# Fitting a small helical binder to a bacterial histidine kinase

This site on a bacterial histidine kinase poses a problem of mixed chemistry. A helix exposes phenylalanine and isoleucine side chains, flanked by acids on one side and lysines on the other. A binder has to cover the oily patch while accommodating the charges around it.

Target sequence: MKMRKILKRVLLIDDNEADNFIHKIFIQKHGGVEETVAVTSGQKALDYLSSNQTGSYPRPELIFLDINMPRMNGWEFLEEYKKLDDEQKGGVVVVMLTTSLNPDDKKMADGDGNVTEFMNKPLNIEKFQSVLEKYFPDRLD

Starting binder, 71 residues: MKKYKDMTKEEKYEESKREFKRGIPGYKEALKRIRKMGGISPEFIKEIIARIKSELKDLYNKVLRERKKLQ

In silico complex, binder last:
């Protein structure tokens, strides 16, 4: 009926409010995530990731990152993300999302050490479950 | 653009109104795309519509709260 909470925190980074709502709805319907945080820009994501007001960083275990965003696109976000301290980044799975597969974007993703996987939008329950099975198998019963 | 904490009470009220106004077309577009995806049960669609109504109500209530702060 309800899934056990598998992840504490997932971060969605997408300037498109409809995409953020759609992905949040499917992740929430899946039930395996304690907290889903959605931000609408790369800068807001960096501000969130670098916040340590309680003495610890939020360190989402999984990030879904849109490529095509204004002002700071997904690749530009990744350049800034690489500059964060390990305490802000450690152990994070980063999945890049796109509306259409571009061979150049896939090649860049495969070559970037901070990008774990590259997937098409939309993220649905089945795609989210596949990410959990592939990258968090020890947490699944 | 401006951080929320740096806004005046009037600016917060205006921003809350913009958030509510922007929410309506965003939710309509999201629902349209979800319906096109296929394999979504009528029961899940009802859940999504209920969630949209709840979120719009929350945005509207935020507008009312920010307006009260101007009194």
């Amino acid at each position: 009926m309800k899934m056990r909470k598998i992840l504490k925190r997932v971060l969605l980074i997408d300037d498109n409010e409809a995409d953020n709502f759609i992905h949040k709805i499917f992740i929430q319907k899946h039930g395996g995530v304690e907290e889903t945080v959605a931000v609408t820009s790369g800068q807001k994501a960096l501000d969130y990731l670098s916040s340590n007001q309680t003495g610890s960083y939020p360190r989402p275990e999984l990030i879904f990152l849109d490529i095509n965003m204004p002002r700071m696109n997904g690749w530009e976000f990744l350049e800034e993300y690489k500059k964060l301290d390990d305490e802000q980044k450690g152990g994070v799975v980063v999945v890049m999302l796109t509306t259409s597969l571009n061979p150049d974007d896939k090649k860049m993703a495969d070559g970037d050490g901070n990008v774990t996987e590259f997937m098409n939008k939309p993220l649905n329950i089945e795609k989210f479950q596949s990410v959990l099975e592939k990258y968090f198998p020890d947490r699944l019963d | 653009m401006k951080k929320y904490k740096d806004m005046t009470k009037e600016e917060k009220y205006e921003e809350s109104k913009r958030e509510f106004k922007r929410g309506i077309p965003g939710y309509k577009e999201a629902l349209k795309r979800i319906r096109k995806m296929g394999g979504i049960s009528p029961e899940f669609i009802k859940e999504i519509i209920a969630r949209i109504k709840s979120e719009l109500k929350d945005l509207y209530n935020k507008v009312l709260r920010e307006r009260k702060k101007l009194q």

All structures and outcomes here are computed rather than measured, with each effect judged by how a prediction model scores the interface. Mutations are always in the binder, and each variant is built on and compared with the best design so far, initially the starting one.

## 1. Y27->V, A30->N and I34->V

This combination is computed to be strongly unfavorable. In the starting binder's first helix, Y27 touches target F21, A30 sits against target A18, F21 and I22, and I34 meets target I22. The variant has no reliable pose. Less hydrophobic coverage is a plausible cause, but the three effects cannot be separated.

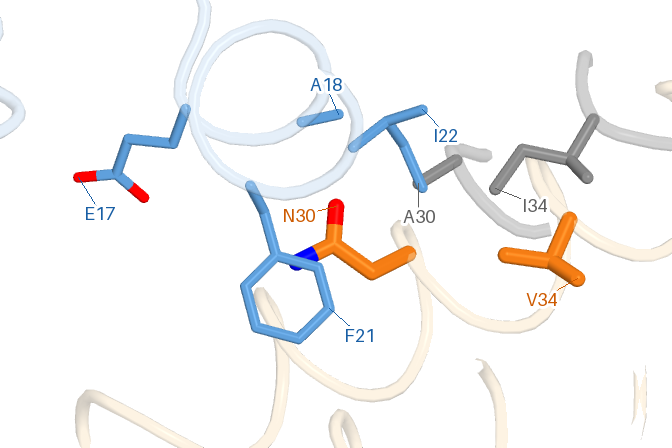
A30->N and I34->V near target E17, A18, F21 and I22, with old side chains gray, new ones orange and target residues blue. Throughout, dashed lines are the polar contacts of just the one model drawn; the text goes by what most predictions agree on, which may be fewer bonds.

## 2. Y27->H, A30->S and R33->W

Predicted affinity decreases sharply. Two residues facing the oily patch become more polar, and tryptophan cannot replace R33's salt bridge to target D19. The model finds no convincing complex, and any of the three could be responsible.

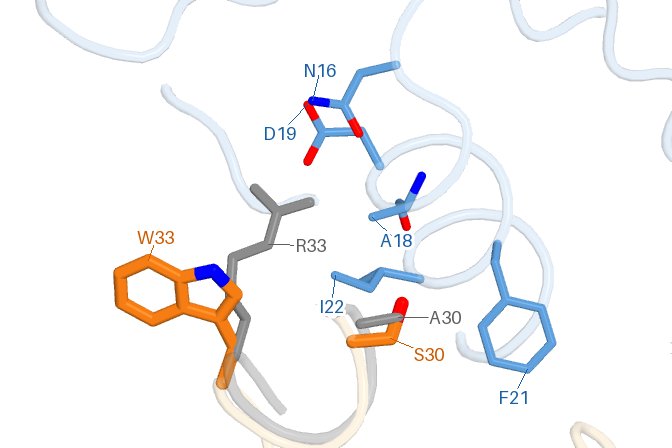
R33->W and A30->S, laid onto the earlier pose, near target N16, A18, D19, F21 and I22.

## 3. I34->L

The swap is predicted to be harmless. Leucine keeps the contact with target I22 and adds target F26, while binder E47 loses its salt bridge to target K29. Either aliphatic shape seems to serve, and I34 stays.

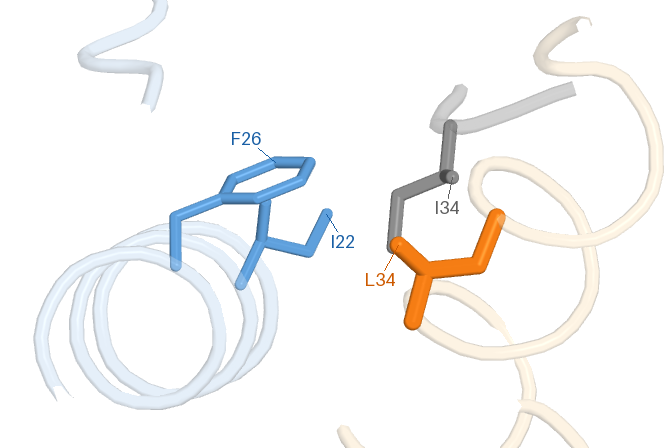
I34->L beside target I22 and F26.

## 4. F44->L

This variant is far inferior by the score. F44, in the second helix, spans target I25, F26 and K29, and with leucine the binder cannot be placed with confidence. The broad phenyl ring probably covers this surface in a way the smaller side chain cannot.

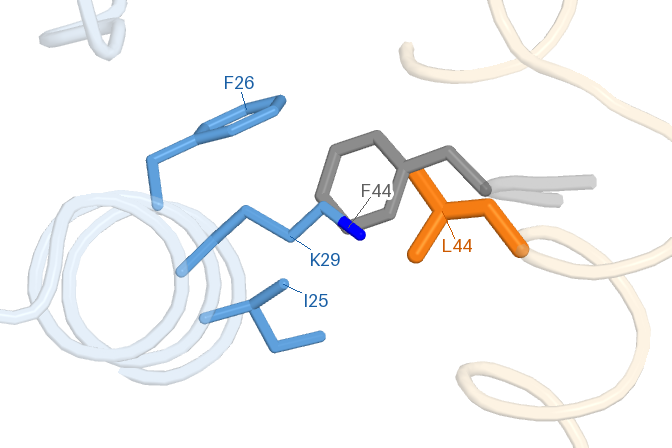
F44->L beside target I25, F26 and K29.

## 5. E55->Q

Removing this charge is predicted to be harmful. Glutamine still touches target F21 from the second helix, but binder E29, A30 and R33 each lose a packing contact. Binder M37 gains one with target N124, and binder E19 comes close to the like-charged target E17. The cost may lie in these scattered changes.

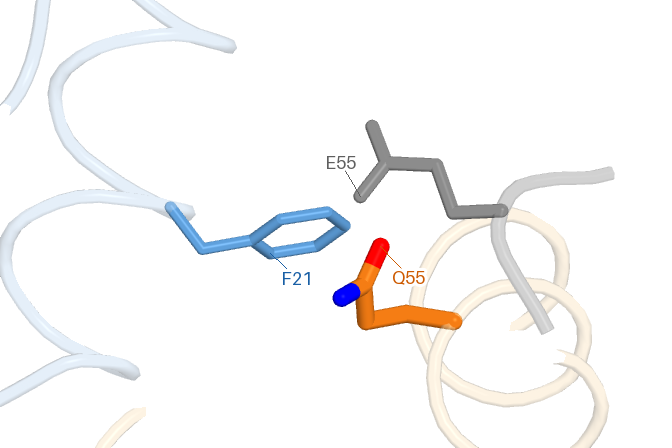
E55->Q beside target F21.

## 6. I48->Y

The mutation is computed to be highly unfavorable. I48 rests against target I25 from the middle of the second helix, and tyrosine leaves no dependable pose. A long ring with a polar tip may be too much for this spot.

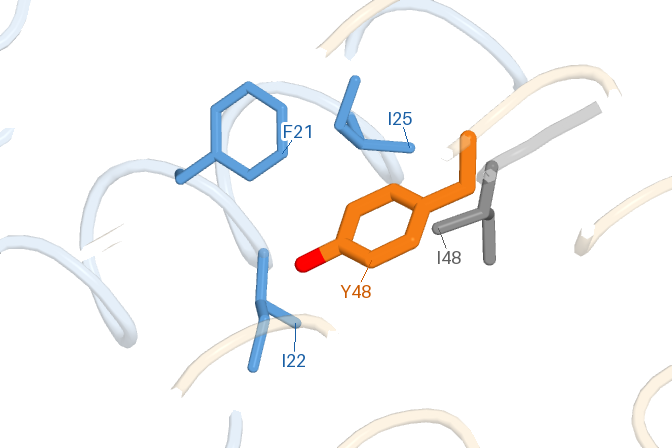
I48->Y near target F21, I22 and I25.

## 7. Y27->W

Predicted affinity decreases steeply. Y27 lies against target F21, and although tryptophan is also aromatic, the model no longer settles on a binding mode. The fit probably depends on the ring's particular size and shape.

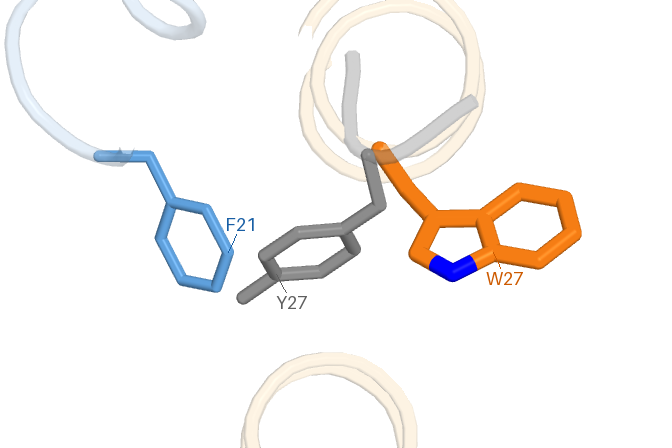
Y27->W beside target F21.

## 8. A30->I

The result is inferior by the score. Isoleucine touches the same target residues, A18, F21 and I22, but the binder shifts. Its E29 loses target A18, its M37 loses target F26, and its R33 meets target A18 while nearing the positive target K121. There seems to be little room beyond alanine's methyl group.

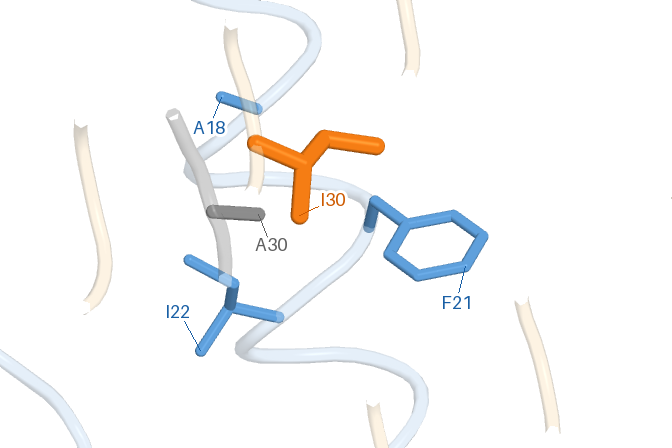
A30->I against target A18, F21 and I22.

## 9. R22->E

This charge reversal is predicted to be harmless. R22, in the first helix, forms a salt bridge with target E17, whereas glutamate only grazes that residue. The pair apparently contributes little here, perhaps because water competes for it. R22 is retained.

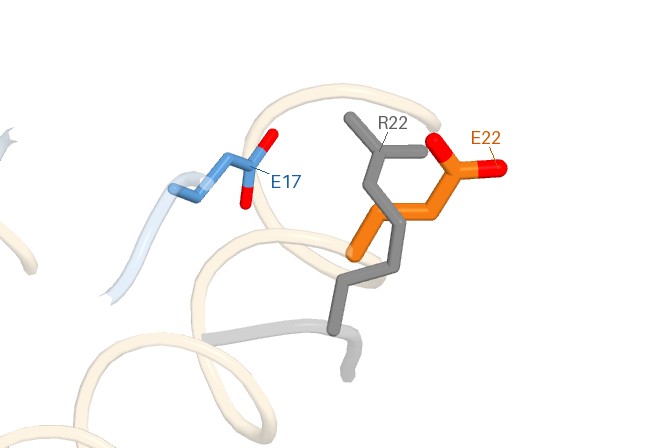
R22->E near target E17.

## 10. A30->L, R33->A and F44->Y

Together these are predicted to be very harmful, and no trustworthy pose remains. They add bulk facing target A18, F21 and I22, remove the bridge to target D19, and put a hydroxyl on the ring that covered target I25, F26 and K29. Each could contribute.

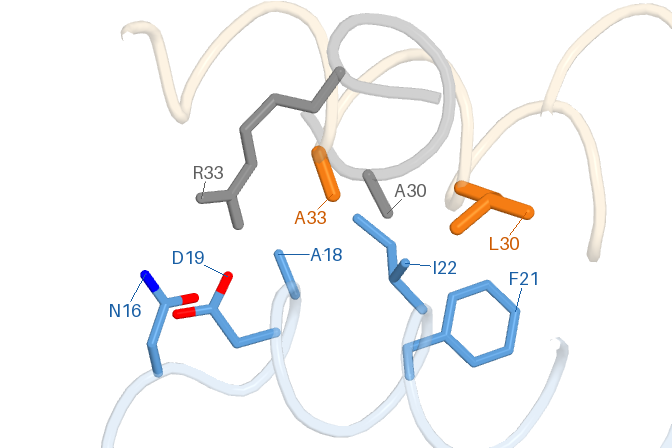
A30->L and R33->A near target N16, A18, D19, F21 and I22.

## 11. E47->S

Predicted affinity is essentially unchanged. Serine gives up the second helix's salt bridge to target K29 and makes no lasting contact of its own. As variant 3 suggested, this bridge looks dispensable. E47 stays in place.

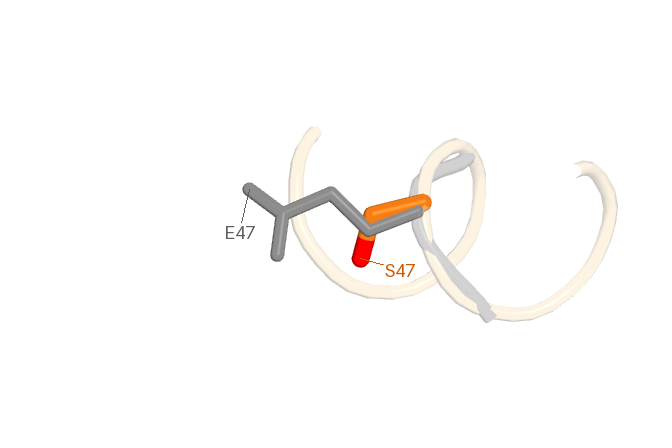
E47->S, with the old binder laid onto the new pose and no target residue close enough to draw.

## 12. A30->P

Proline is computed to be unfavorable. Where alanine sat snugly, it only brushes target A18, D19 and I22. The pose moves, bringing binder Y27 to target A18 while binder E29, R33 and M37 lose packing contacts. Proline lacks a backbone NH and may distort the helix where it lies close to the target.

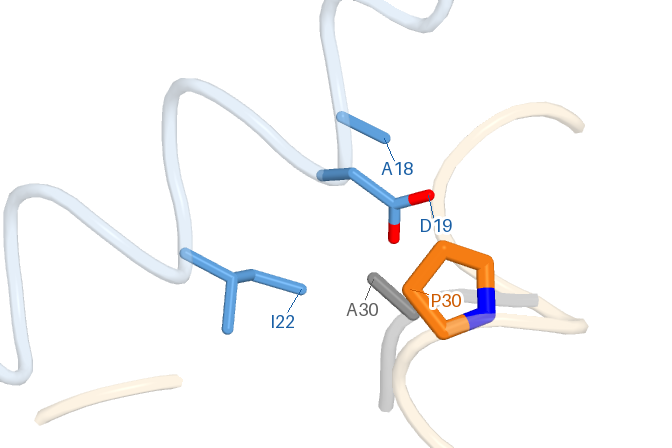
A30->P near target A18, D19 and I22, with the old binder laid onto the new pose.

## 13. E29->K

Predicted affinity decreases. E29 leans on target A18 from the first helix, and lysine finds no stable partner. That small lost contact may matter, though it does not fully explain the result.

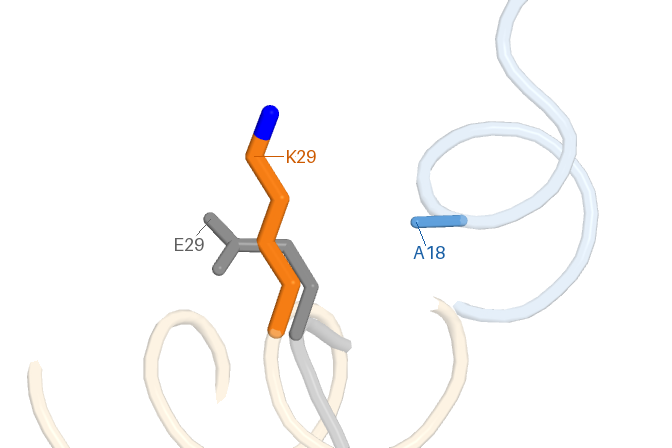
E29->K near target A18.

## 14. R33->F

The variant is markedly inferior by the score and lacks a credible pose. Arginine both packs against target I22 and pairs with target D19. Phenylalanine could in principle supply the packing, but offers the acid nothing.

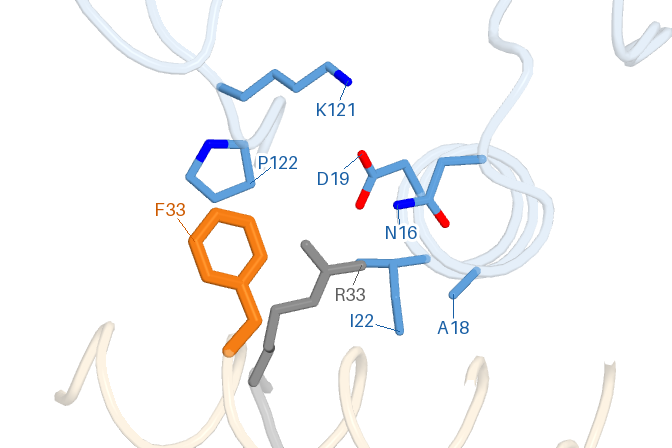
R33->F near target N16, A18, D19, I22, K121 and P122.

## 15. R33->Q

This too is predicted to be severely harmful, with the binder's placement again uncertain. Glutamine can hydrogen-bond, but it is shorter and neutral. Every replacement so far fits the inference that position 33 needs a long, positive side chain reaching target D19.

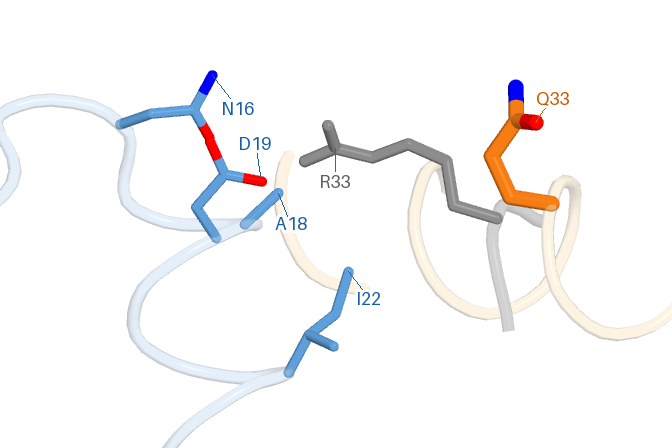
R33->Q, laid onto the earlier pose, near target N16, A18, D19 and I22.

## 16. E15->D, I40->W and R51->K

Predicted affinity increases greatly. In the first helix, E15 had no consistent contact, while the binder's new D15 forms a salt bridge with target K44. In the loop between the helices, W40 meets target F26 as isoleucine did, but with a larger surface. In the second helix, K51 keeps arginine's packing on target F21 and I25 and its hydrogen bond to target Q28.

Binder M1 also gains target Q43, while the bridge from binder E47 to target K29 disappears. No single mutation can be credited, and all three carry forward in the new best design so far.

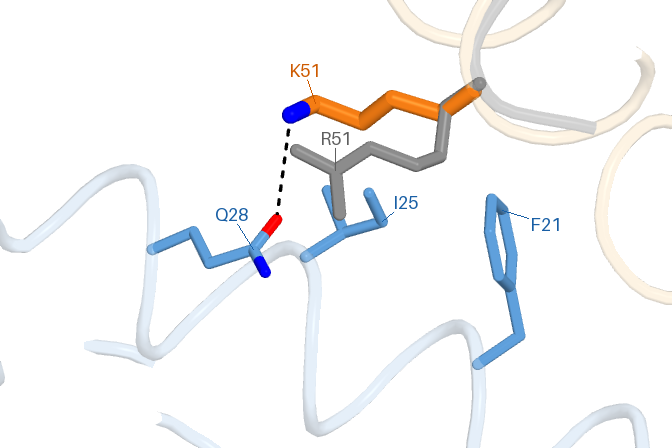
R51->K beside target F21, I25 and Q28, with the old binder laid onto the new pose.

## 17. M1->W, A30->W and E55->F

The trio is computed to be strongly unfavorable and yields no reliable complex. M1 had touched target Q43, and E55 by now both contacts target F21 and bridges to target K24. Crowding at position 30 would agree with variant 8, but the lost acid or the altered terminus could also matter.

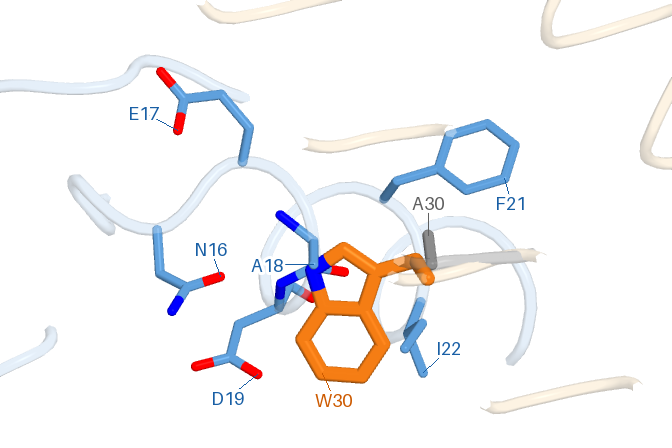
A30->W, laid onto the earlier pose, near target N16, E17, A18, D19, F21 and I22.

## 18. R22->S, W40->L and I52->M

This set is inferior by the score. Serine keeps only a hydrogen bond to target E17, giving up arginine's salt bridge and packing there and its bond to the backbone of target D15. L40 loses touch with target F26, while M52, in the second helix, still meets target F21. The smaller loop residue is a plausible cause, but it is not tested alone.

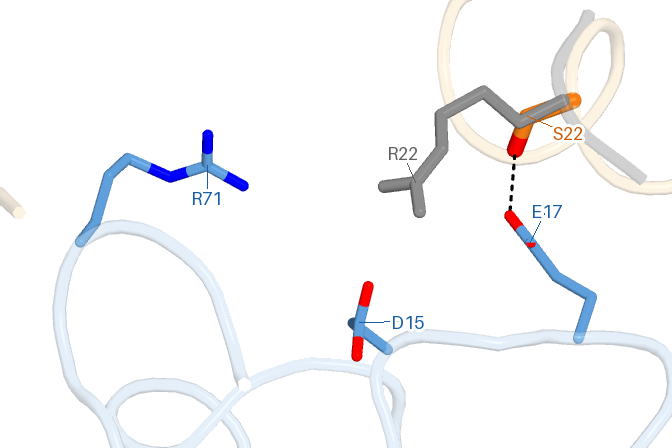
R22->S near target D15, E17 and R71.

## 19. K51->Q

The change is predicted to be helpful and is kept. Glutamine preserves the contact with target F21 and the hydrogen bond to target Q28, but lets go of target I25. The contacts do not explain the gain. One possibility is that a neutral amide sits more comfortably than a cation near the target's lysines.

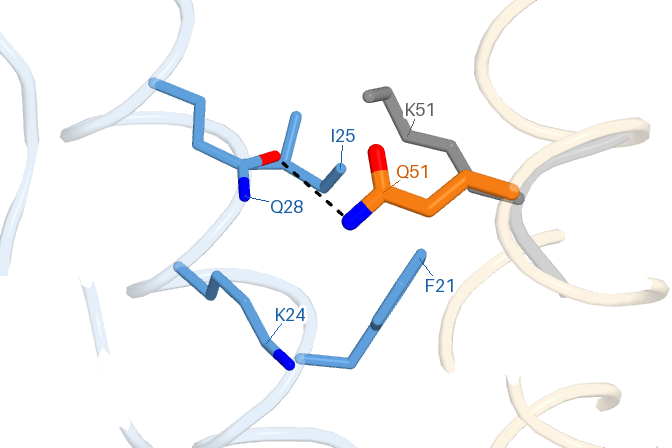
K51->Q among target F21, K24, I25 and Q28.

## What this target wants

The best design overall is variant 19, carrying E15->D, I40->W and R51->Q. It is far superior to the start by the score, and its interface is predicted with confidence.

Final sequence: MKKYKDMTKEEKYEDSKREFKRGIPGYKEALKRIRKMGGWSPEFIKEIIAQIKSELKDLYNKVLRERKKLQ

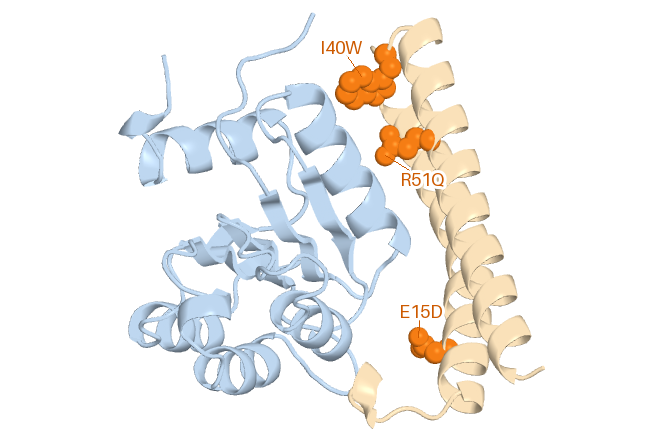
The final complex, with the target pale blue, the binder pale orange and side chains that differ from the start as orange spheres.

The predictions favor a closely fitted hydrophobic core over target F21, I22, I25 and F26. On the binder, that means a small alanine at 30, tyrosine at 27, phenylalanine at 44 and isoleucine at 48, with isoleucine or leucine at 34. M37 and I52 complete the cover.

Around this core, they favor the binder's R33 paired with target D19, acids at binder positions 29 and 55, and neutral glutamine at 51 bonding to target Q28. Binder D15, facing target K44, and W40, over target F26 and K29, belong to the preferred design, though their separate contributions are unknown. The salt bridges from binder positions 22 and 47 appear optional in the starting design.

The changes to avoid, by these predictions, are bulk or proline at 30, larger side chains at 27 or 48, a smaller one at 44, lysine at 29, and loss of the charge at 33 or 55.